# A minibinder for a bacterial PHP domain protein

Our target is a bacterial protein containing a polymerase/histidinol phosphatase (PHP) N-terminal domain. The site is a patch of short helices and neighbouring loops, and the binder is a 70-residue miniprotein.

The target sequence, which may be one domain of the protein: MNTYELDIHTHTIASGHGSHATITDMAKAAAAKGLRLLGISDHGPATAGGGKPSYFRGLPQTPKKRLGIEMLYGAEANIMDNNGTLDLDDSILKHLDYTIASLHPAVKPPGTKAENTKAYIAAVKNPYVQIIGHCDDSRYPVDYHALITAAMQYHAVFEINAASLRPDGYRGDTRQNNLTIVHLCKHYHYPFLLSSDSHGTAQIGDFSVITELLQLADISKELILNSDYSLLKKFLNSTFLLC

The starting binder: MKTEYKEVKLGENRSLKLKIERKDGKARVYAELFDNGEVYRYSAEFPEKLLDKFGDYEELLLYVQAVDDN

The two are predicted to dock like this:
């Protein structure tokens, strides 16, 4: 039984690694798992084998419904520096349904806590960035108090990333970082997003490793964008008003 | 070698011409996209069995754009 209705951090074959699934394969899997909405968010071009800019330019023209599933088309854009540069131009990002901004070691090596925090803050100043991707990664120390303040100011949300918490994860010890993030979101009454980071079909909508953490932190469902389809849609629509 | 040609209307002022060549377990796809008076050309080569996984020609175009080698 799927407690949550949507998943928008997923990777197709266009991400260049870990997935052999087409968009159609992903939609089939989402339908079989009972999701209402699926988002496609392949890696940007700075990732080896990631989608070229032309792929992301084409996504807005693609059908919004596949196999009974509502589709959102976005990107996991790479943060390239500490000054807000992403690997996709605003001319592309403005037409996507959403953008996740993430740090990846192969693209931008970890800096100091101050540098990593500056990089995320500069990224969320971009009005087309709605989601702070897996900032629980222990390789990138972050000042989460500073980052949530910026996130609220610029209308971005944290993701709680299931791949970071799975036993086979490679982002180091992420549990305490995620507890810090969700406690801050609870304190400020500010919503966040659950993400599978599924590379292919197997983990679409699978947030089971996150559930224990949410119970421990006593998180109400009203803070979780995935708990209500209308809540996510309202959040994404309010972000476009800032453009 | 098996060659297929396809023309697809994608919308108002938007159409697609495809040439699909299948040989030795691989597909070579040439795409010519007409979009509001502009012409864009893409090409890619990938395993032939992947062709059967795309739900329509618009999805095929997206993947050719993603891995374009033109």
């Amino acid at each position: 039984m799927n407690t949550y209705e949507l998943d928008i951090h997923t990777h197709t074959i266009a991400s260049g690694h870990g997935s052999h699934a087409t968009i159609t394969d992903m939609a089939k899997a989402a339908a079989a798992k009972g999701l209402r909405l699926l988002g496609i968010s392949d890696h940007g071009p700075a990732t080896a084998g990631g989608g070229k800019p032309s792929y992301f330019r084409g996504l807005p023209q693609t059908p919004k419904k596949r196999l009974g599933i509502e589709m959102l088309y976005g990107a996991e854009a790479n943060i390239m520096d500490n000054n807000g540069t992403l690997d996709l131009d605003d001319s592309i990002l403005k037409h996507l349904d959403y953008t996740i901004a993430s740090l990846h070691p192969a693209v931008k090596p970890p800096g100091t806590k101050a540098e990593n925090t500056k990089a995320y803050i500069a990224a969320v100043k971009n009005p087309y960035v709605q989601i702070i991707g897996h900032c629980d990664d222990s390789r990138y120390p972050v000042d989460y108090h500073a980052l949530i303040t910026a996130a609220m100011q610029y209308h971005a949300v944290f993701e709680i990333n299931a791949a970071s918490l799975r036993p086979d994860g490679y982002r180091g010890d992420t549990r305490q970082n995620n507890l810090t993030i969700v406690h801050l979101c609870k304190h400020y009454h500010y919503p966040f997003l659950l993400s599978s980071d599924s590379h292919g079909t197997a983990q679409i909508g699978d947030f089971s490793v996150i559930t224990e953490l949410l119970q421990l932190a006593d998180i109400s469902k009203e803070l979780i964008l995935n708990s209500d389809y209308s809540l996510l849609k309202k959040f994404l629509n309010s972000t476009f008003l800032l453009c | 070698m098996k060659t297929e040609y396809k023309e697809v209307k994608l919308g108002e002022n938007r159409s697609l011409k495809l040439k699909i060549e299948r040989k030795d377990g691989k597909a070579r796809v040439y795409a010519e996209l007409f979009d509001n008076g502009e012409v864009y050309r893409y090409s890619a080569e990938f395993p032939e069995k992947l062709l059967d996984k795309f739900g329509d020609y618009e999805e095929l175009l997206l993947y050719v754009q993603a891995v374009d080698d033109n």

Every structure and binding outcome we discuss is computed, not measured. Each design builds on the running best and is compared with it.

## The second helix and its tail

We begin with p.Glu58Gln and p.Asp68Gly, and predicted binding is weaker. The binder's Gln58 gains a hydrogen bond to the backbone of target Gly58, while its Gly68 keeps a backbone bond to target Lys52. However, binder Ala66 loses its backbone-to-backbone bond with that lysine, perhaps because glycine loosens the helix end.

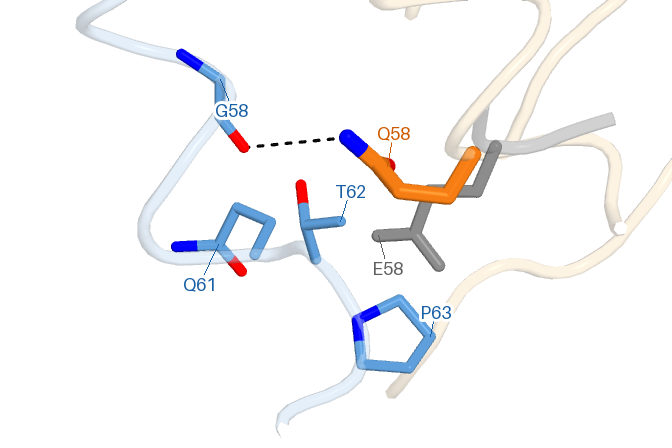
Here is p.Glu58Gln, old side chain gray and new orange, with target Gly58, Gln61, Thr62 and Pro63 in blue. Each close-up shows one of several predicted models, with close polar atoms joined by dashes; only those that persist from model to model count as bonds in the text.

With p.Val67Leu and p.Asp68Asn, the design outperforms the start in silico. Local contacts hardly explain it: both new residues only graze target Lys52, and position 68 gives up its backbone bond. Farther away, binder Lys53 trades a hydrogen bond with target Thr22 for one to the backbone of target His20. We carry both mutations forward.

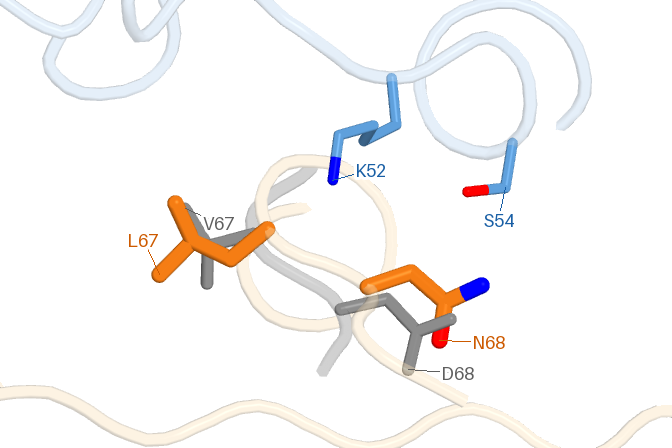
The mutations p.Val67Leu and p.Asp68Asn appear beside target Lys52 and Ser54.

Next, p.Glu59Asp with p.Gln65Met leaves predicted affinity about the same. The shorter acid still bonds to target Thr24 and Arg66, though no longer to Ile23. Methionine extends the contact from target Ser54 to Tyr55 and Gly58, but the pair brings no net benefit and we keep neither.

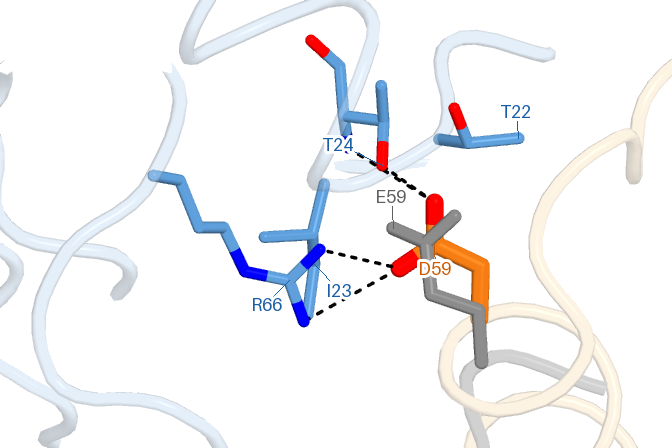
We see p.Glu59Asp with target Thr22, Ile23, Thr24 and Arg66.

## The first helix and the connecting loop

When we introduce p.Phe54Trp and p.Asp56Gly, predicted affinity falls sharply. Binder Phe54 rests against target Thr22 in the running best, but this variant cannot be placed reliably. A bulkier ring, a floppier loop or both could be responsible.

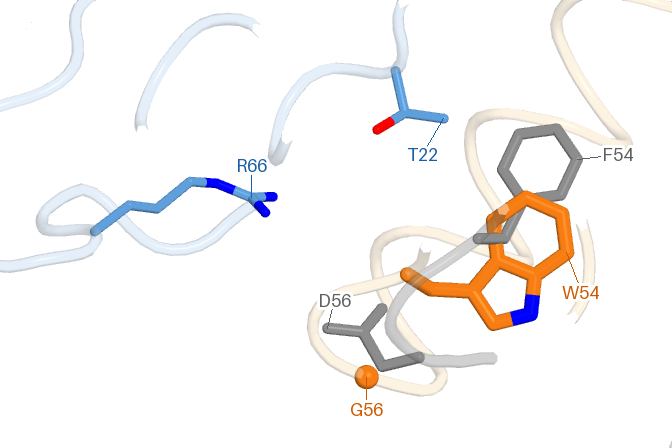
This view shows p.Phe54Trp and p.Asp56Gly with target Thr22 and Arg66.

The design carrying p.Leu50Ala and p.Phe54Val is inferior by the score. Leucine lies against target Ile13 and phenylalanine against target Thr22, whereas their smaller replacements scarcely reach the surface. This patch probably needs more hydrophobic bulk to cover it.

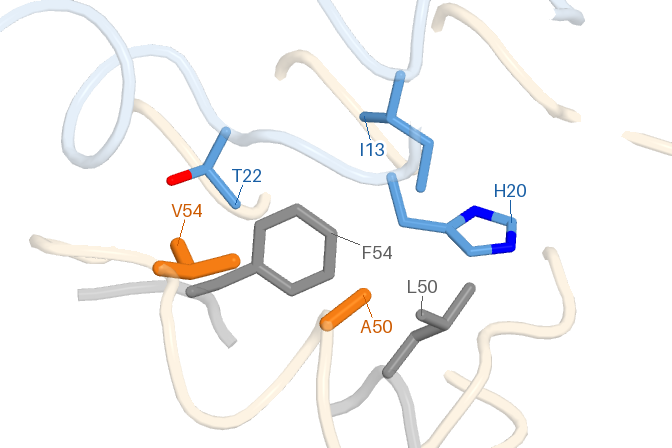
Target Ile13, His20 and Thr22 accompany p.Leu50Ala and p.Phe54Val.

Combining p.Leu50Phe with p.Gln65Phe makes predicted binding much weaker. The binder's Phe50 touches target Thr22 as well as Ile13, and its Phe65 spreads from target Ser54 onto Tyr55 and Gly58. Yet binder Ala66 loses its backbone bond to target Lys52, suggesting that accommodating the rings shifts the helix.

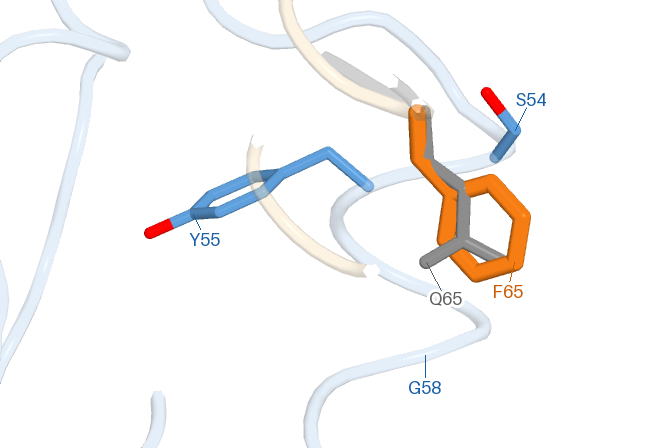
Here p.Gln65Phe is drawn with target Ser54, Tyr55 and Gly58.

## The face of the second helix and its surroundings

Now take p.Leu62Arg and p.Gln65Ser: this design greatly underperforms in silico, with no dependable bound arrangement. In the running best, binder Leu62 nestles among target Tyr55, Gly58, Leu59 and Thr62. Burying a charge there is probably costly, and serine may also sacrifice glutamine's packing against target Ser54.

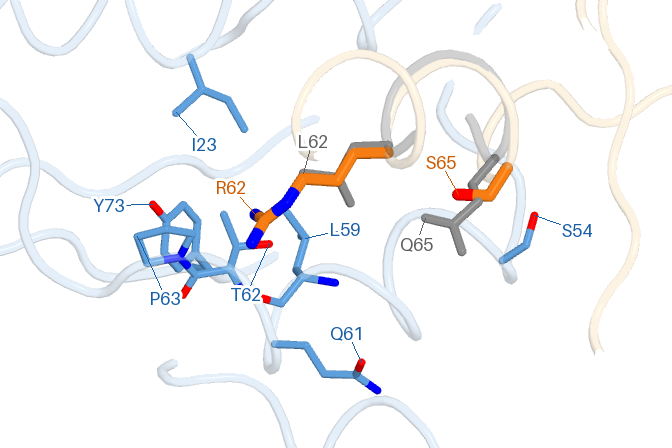
Overlaid on the earlier pose, p.Leu62Arg and p.Gln65Ser appear with target residues including Ser54, Leu59 and Thr62.

For p.Leu62Glu with p.Leu67Met, predicted affinity drops steeply, and placement is again uncertain. Binder position 67 has little contact to lose, so suspicion falls on 62. That niche seems to reject either charge, although neither is tested alone.

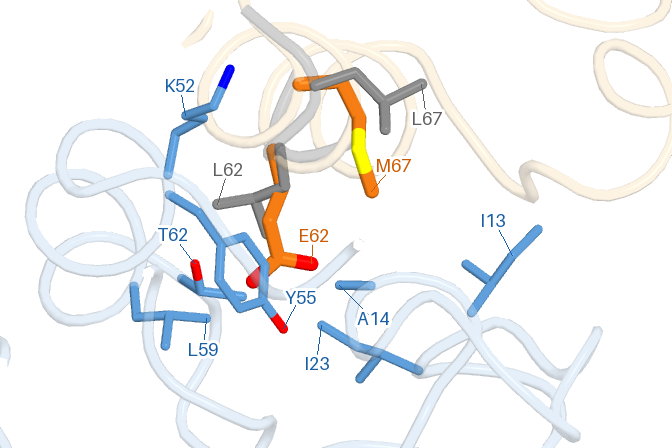
The earlier pose frames p.Leu62Glu and p.Leu67Met with target residues including Lys52, Tyr55, Leu59 and Thr62.

The pair p.Phe54Pro and p.Glu59Ile is far inferior by the score and yields no trustworthy complex. Binder Glu59 ordinarily hydrogen-bonds to target Ile23 and Thr24 and forms a salt bridge with target Arg66. A carboxylate suits the exposed backbone amides at the start of that target helix. Isoleucine cannot substitute chemically, and proline may distort the binder's loop.

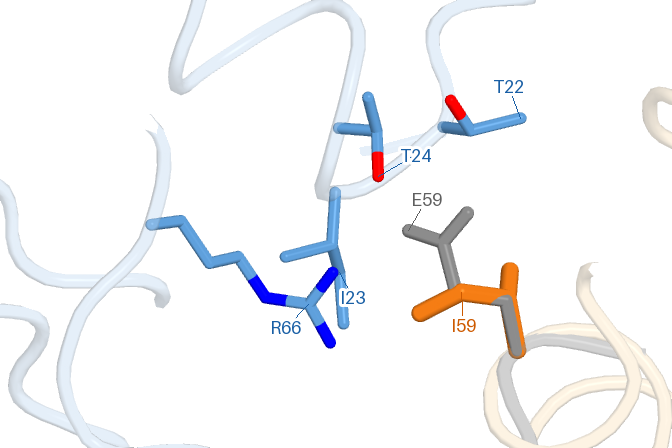
On the earlier pose, p.Glu59Ile is shown with target Thr22, Ile23, Thr24 and Arg66.

With p.Tyr63Phe and p.Leu67Met, predicted binding is weaker. The ring still meets target Ile13, and methionine, like leucine, only brushes target Lys52. Elsewhere, binder Glu59 loses its salt bridge and binder Lys53 its packing against target His20, for reasons the local contacts leave unclear.

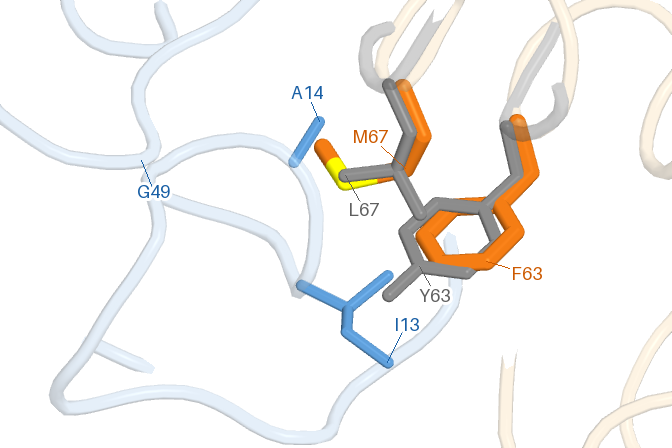
We see p.Tyr63Phe and p.Leu67Met with target Ile13, Ala14 and Gly49.

Introducing p.Leu50Tyr and p.Glu58Thr gives a design that underperforms badly in silico. Tyrosine keeps the contact with target Ile13 and adds a hydrogen bond to His20, while threonine settles against target Thr62 and Pro63. Losing the backbone bond between binder Ala66 and target Lys52 may outweigh those gains.

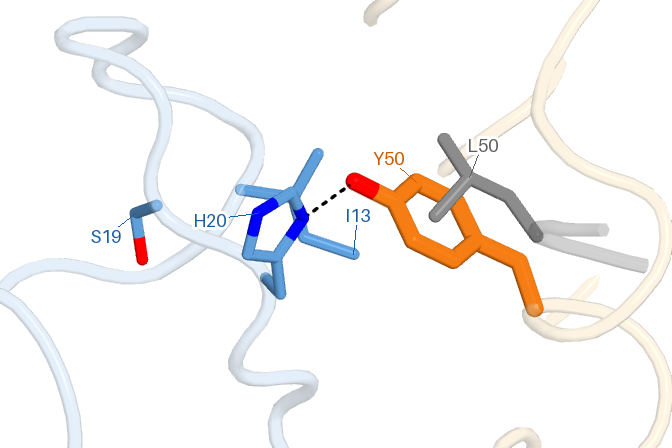
Target Ile13, Ser19 and His20 are drawn around p.Leu50Tyr.

After p.Tyr63Ile and p.Leu67Phe, predicted affinity falls a long way. Binder position 63 lets go of target Ile13, and the new phenylalanine takes over that contact. The exchange seems to reseat the binder, since its Lys53 leaves target His20 and its Ala66 loses the bond to target Lys52.

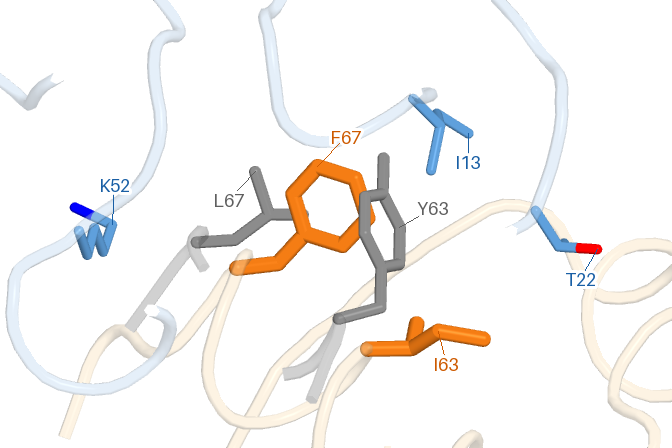
This view shows p.Tyr63Ile and p.Leu67Phe with target Ile13, Thr22 and Lys52.

The design with p.Leu62Val and p.Tyr63Phe is markedly inferior by the score. Phenylalanine touches more of the target than tyrosine does, but valine no longer reaches target Leu59, and the same links to target His20 and Lys52 disappear. Binder position 62 may need reach as well as hydrophobicity.

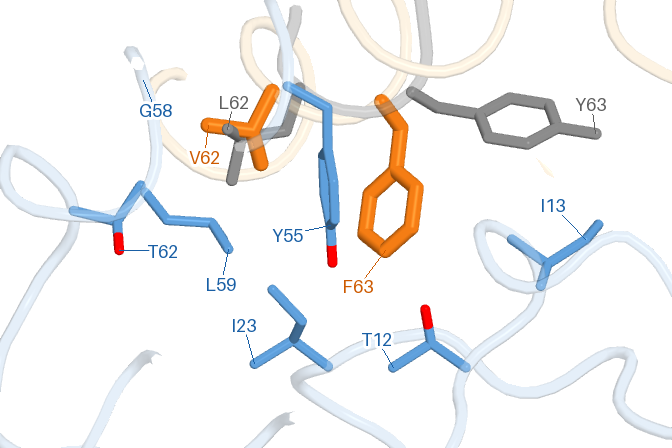
Here p.Leu62Val and p.Tyr63Phe appear with target residues including Ile13, Tyr55, Leu59 and Thr62.

Pair p.Glu59Arg with p.Ala66Val, and predicted binding is far weaker, without a reliable docked structure. Arginine would put a positive charge beside target Arg66, in place of a salt bridge. Valine may also crowd the spot where alanine fits against target Ala14 and Tyr55.

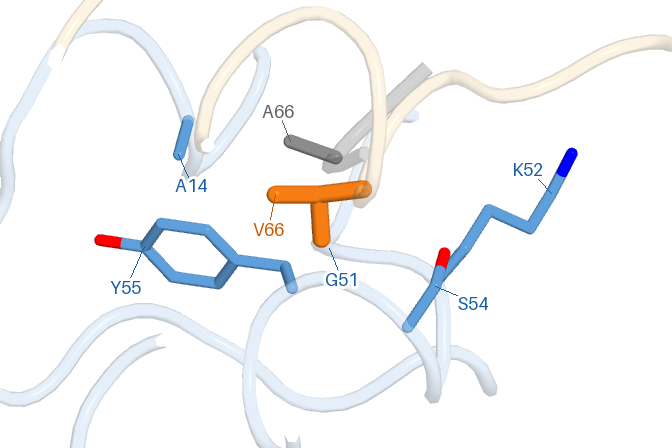
Laid onto the earlier pose, p.Ala66Val appears with target Ala14, Gly51, Lys52, Ser54 and Tyr55.

## The rim and the polar contacts

With p.Phe54Glu and p.Gln65Ile, the design strongly underperforms in silico, and its position on the target is unresolved. Glutamate replaces the ring lying against target Thr22, while isoleucine puts a branched side chain beside target Ser54. Losing the ring is a plausible cause, but we cannot separate the two.

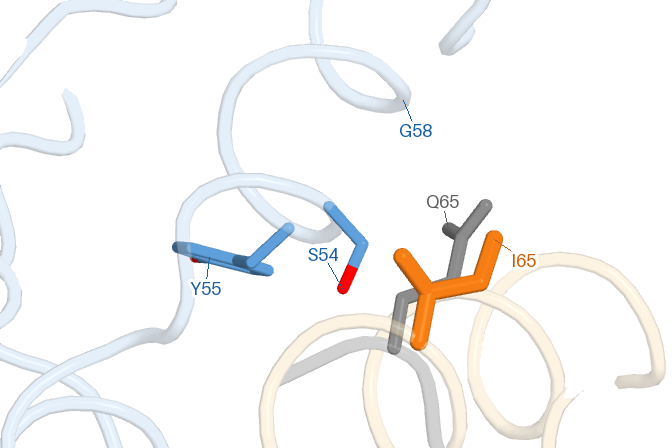
Using the earlier pose, we see p.Gln65Ile with target Ser54, Tyr55 and Gly58.

With p.Asp35Gln and p.Glu59Asp, predicted affinity rises. On the binder's third strand, glutamine lies against target Gln61, which aspartate hardly reaches. Binder Asp59 keeps the bonds to target Thr24 and Arg66 and contacts Thr22, while binder Asp56 gains its own salt bridge to that arginine. Since Asp59 brings no gain alongside Met65, Gln35 may make the difference, though it is never tested alone. This becomes the running best.

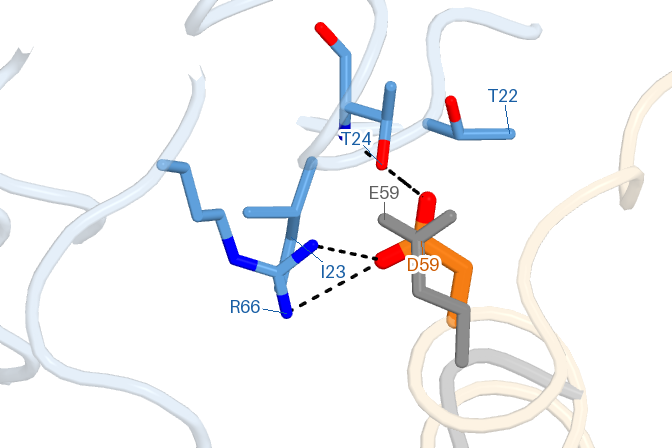
Target Thr22, Ile23, Thr24 and Arg66 surround p.Glu59Asp.

The combination of p.Gln35Ser and p.Asp59Thr is far inferior by the score, and no convincing pose emerges. Serine is probably too short to lean on target Gln61, and threonine has no charge to pair with target Arg66.

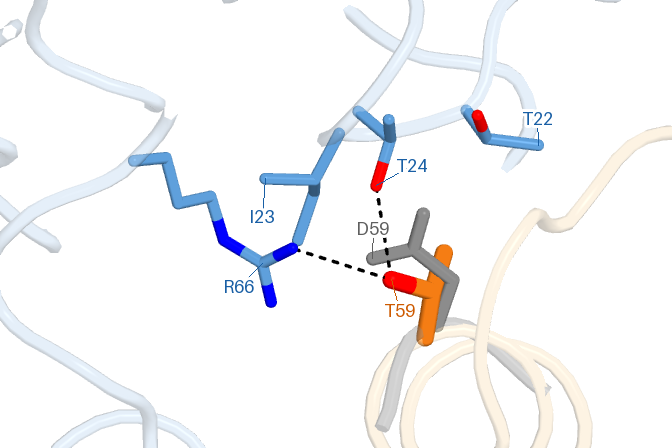
Here p.Asp59Thr is drawn with target Thr22, Ile23, Thr24 and Arg66.

For p.Asp56Glu and p.Gln65Met, predicted binding is essentially unchanged. Glutamate touches target Thr24 but gives up aspartate's hydrogen bond there and its salt bridge to target Arg66. Methionine again adds contact with target Tyr55 and Gly58. The effects may cancel or both be small, and the running best stands.

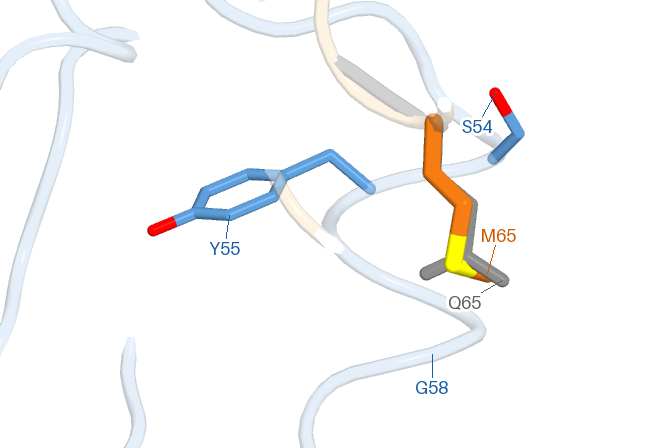
We see p.Gln65Met beside target Ser54, Tyr55 and Gly58.

## The whole interface

The overall best design carries p.Asp35Gln, p.Glu59Asp, p.Val67Leu and p.Asp68Asn. It is far superior to the start by the score, and its interface is predicted with confidence.

Its sequence: MKTEYKEVKLGENRSLKLKIERKDGKARVYAELFQNGEVYRYSAEFPEKLLDKFGDYEDLLLYVQALNDN

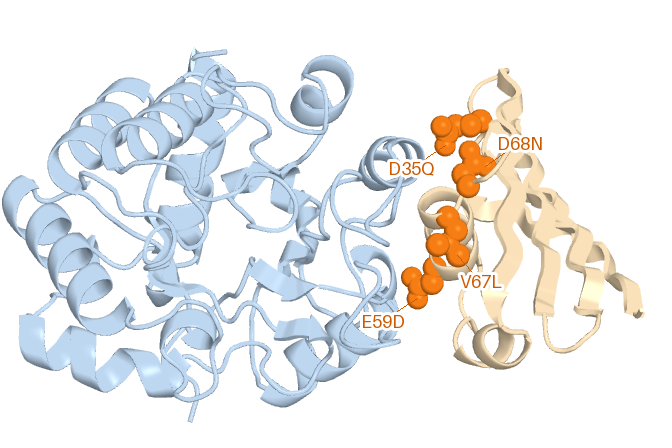
The final complex shows the target in pale blue and the binder in pale orange, with side chains changed from the start as orange spheres.

So what does this target want? Our mutations come in pairs, so individual preferences remain inferences. The predictions favor an acid at binder position 59, either aspartate or glutamate, facing target Thr24 and Arg66. They favor leucine at binder position 62, reaching target Leu59, and a small alanine at 66, whose backbone bonds to target Lys52.

Around that core, they favor binder Leu50, Phe54 and Tyr63 over the patch formed by target Ile13 and Thr22, with binder Lys53 pairing with target Asp25. At the rim, the preferred binder has Gln35 against target Gln61 and combines Leu67 with Asn68, while its position 65 appears to accept glutamine or methionine.

The predictions disfavor designs that remove the acid at binder position 59, charge or shorten 62, or replace the ring at 54. They also disfavor extra aromatic bulk at 50, 65 or 67, where added contact repeatedly comes with the loss of binder Ala66's backbone bond.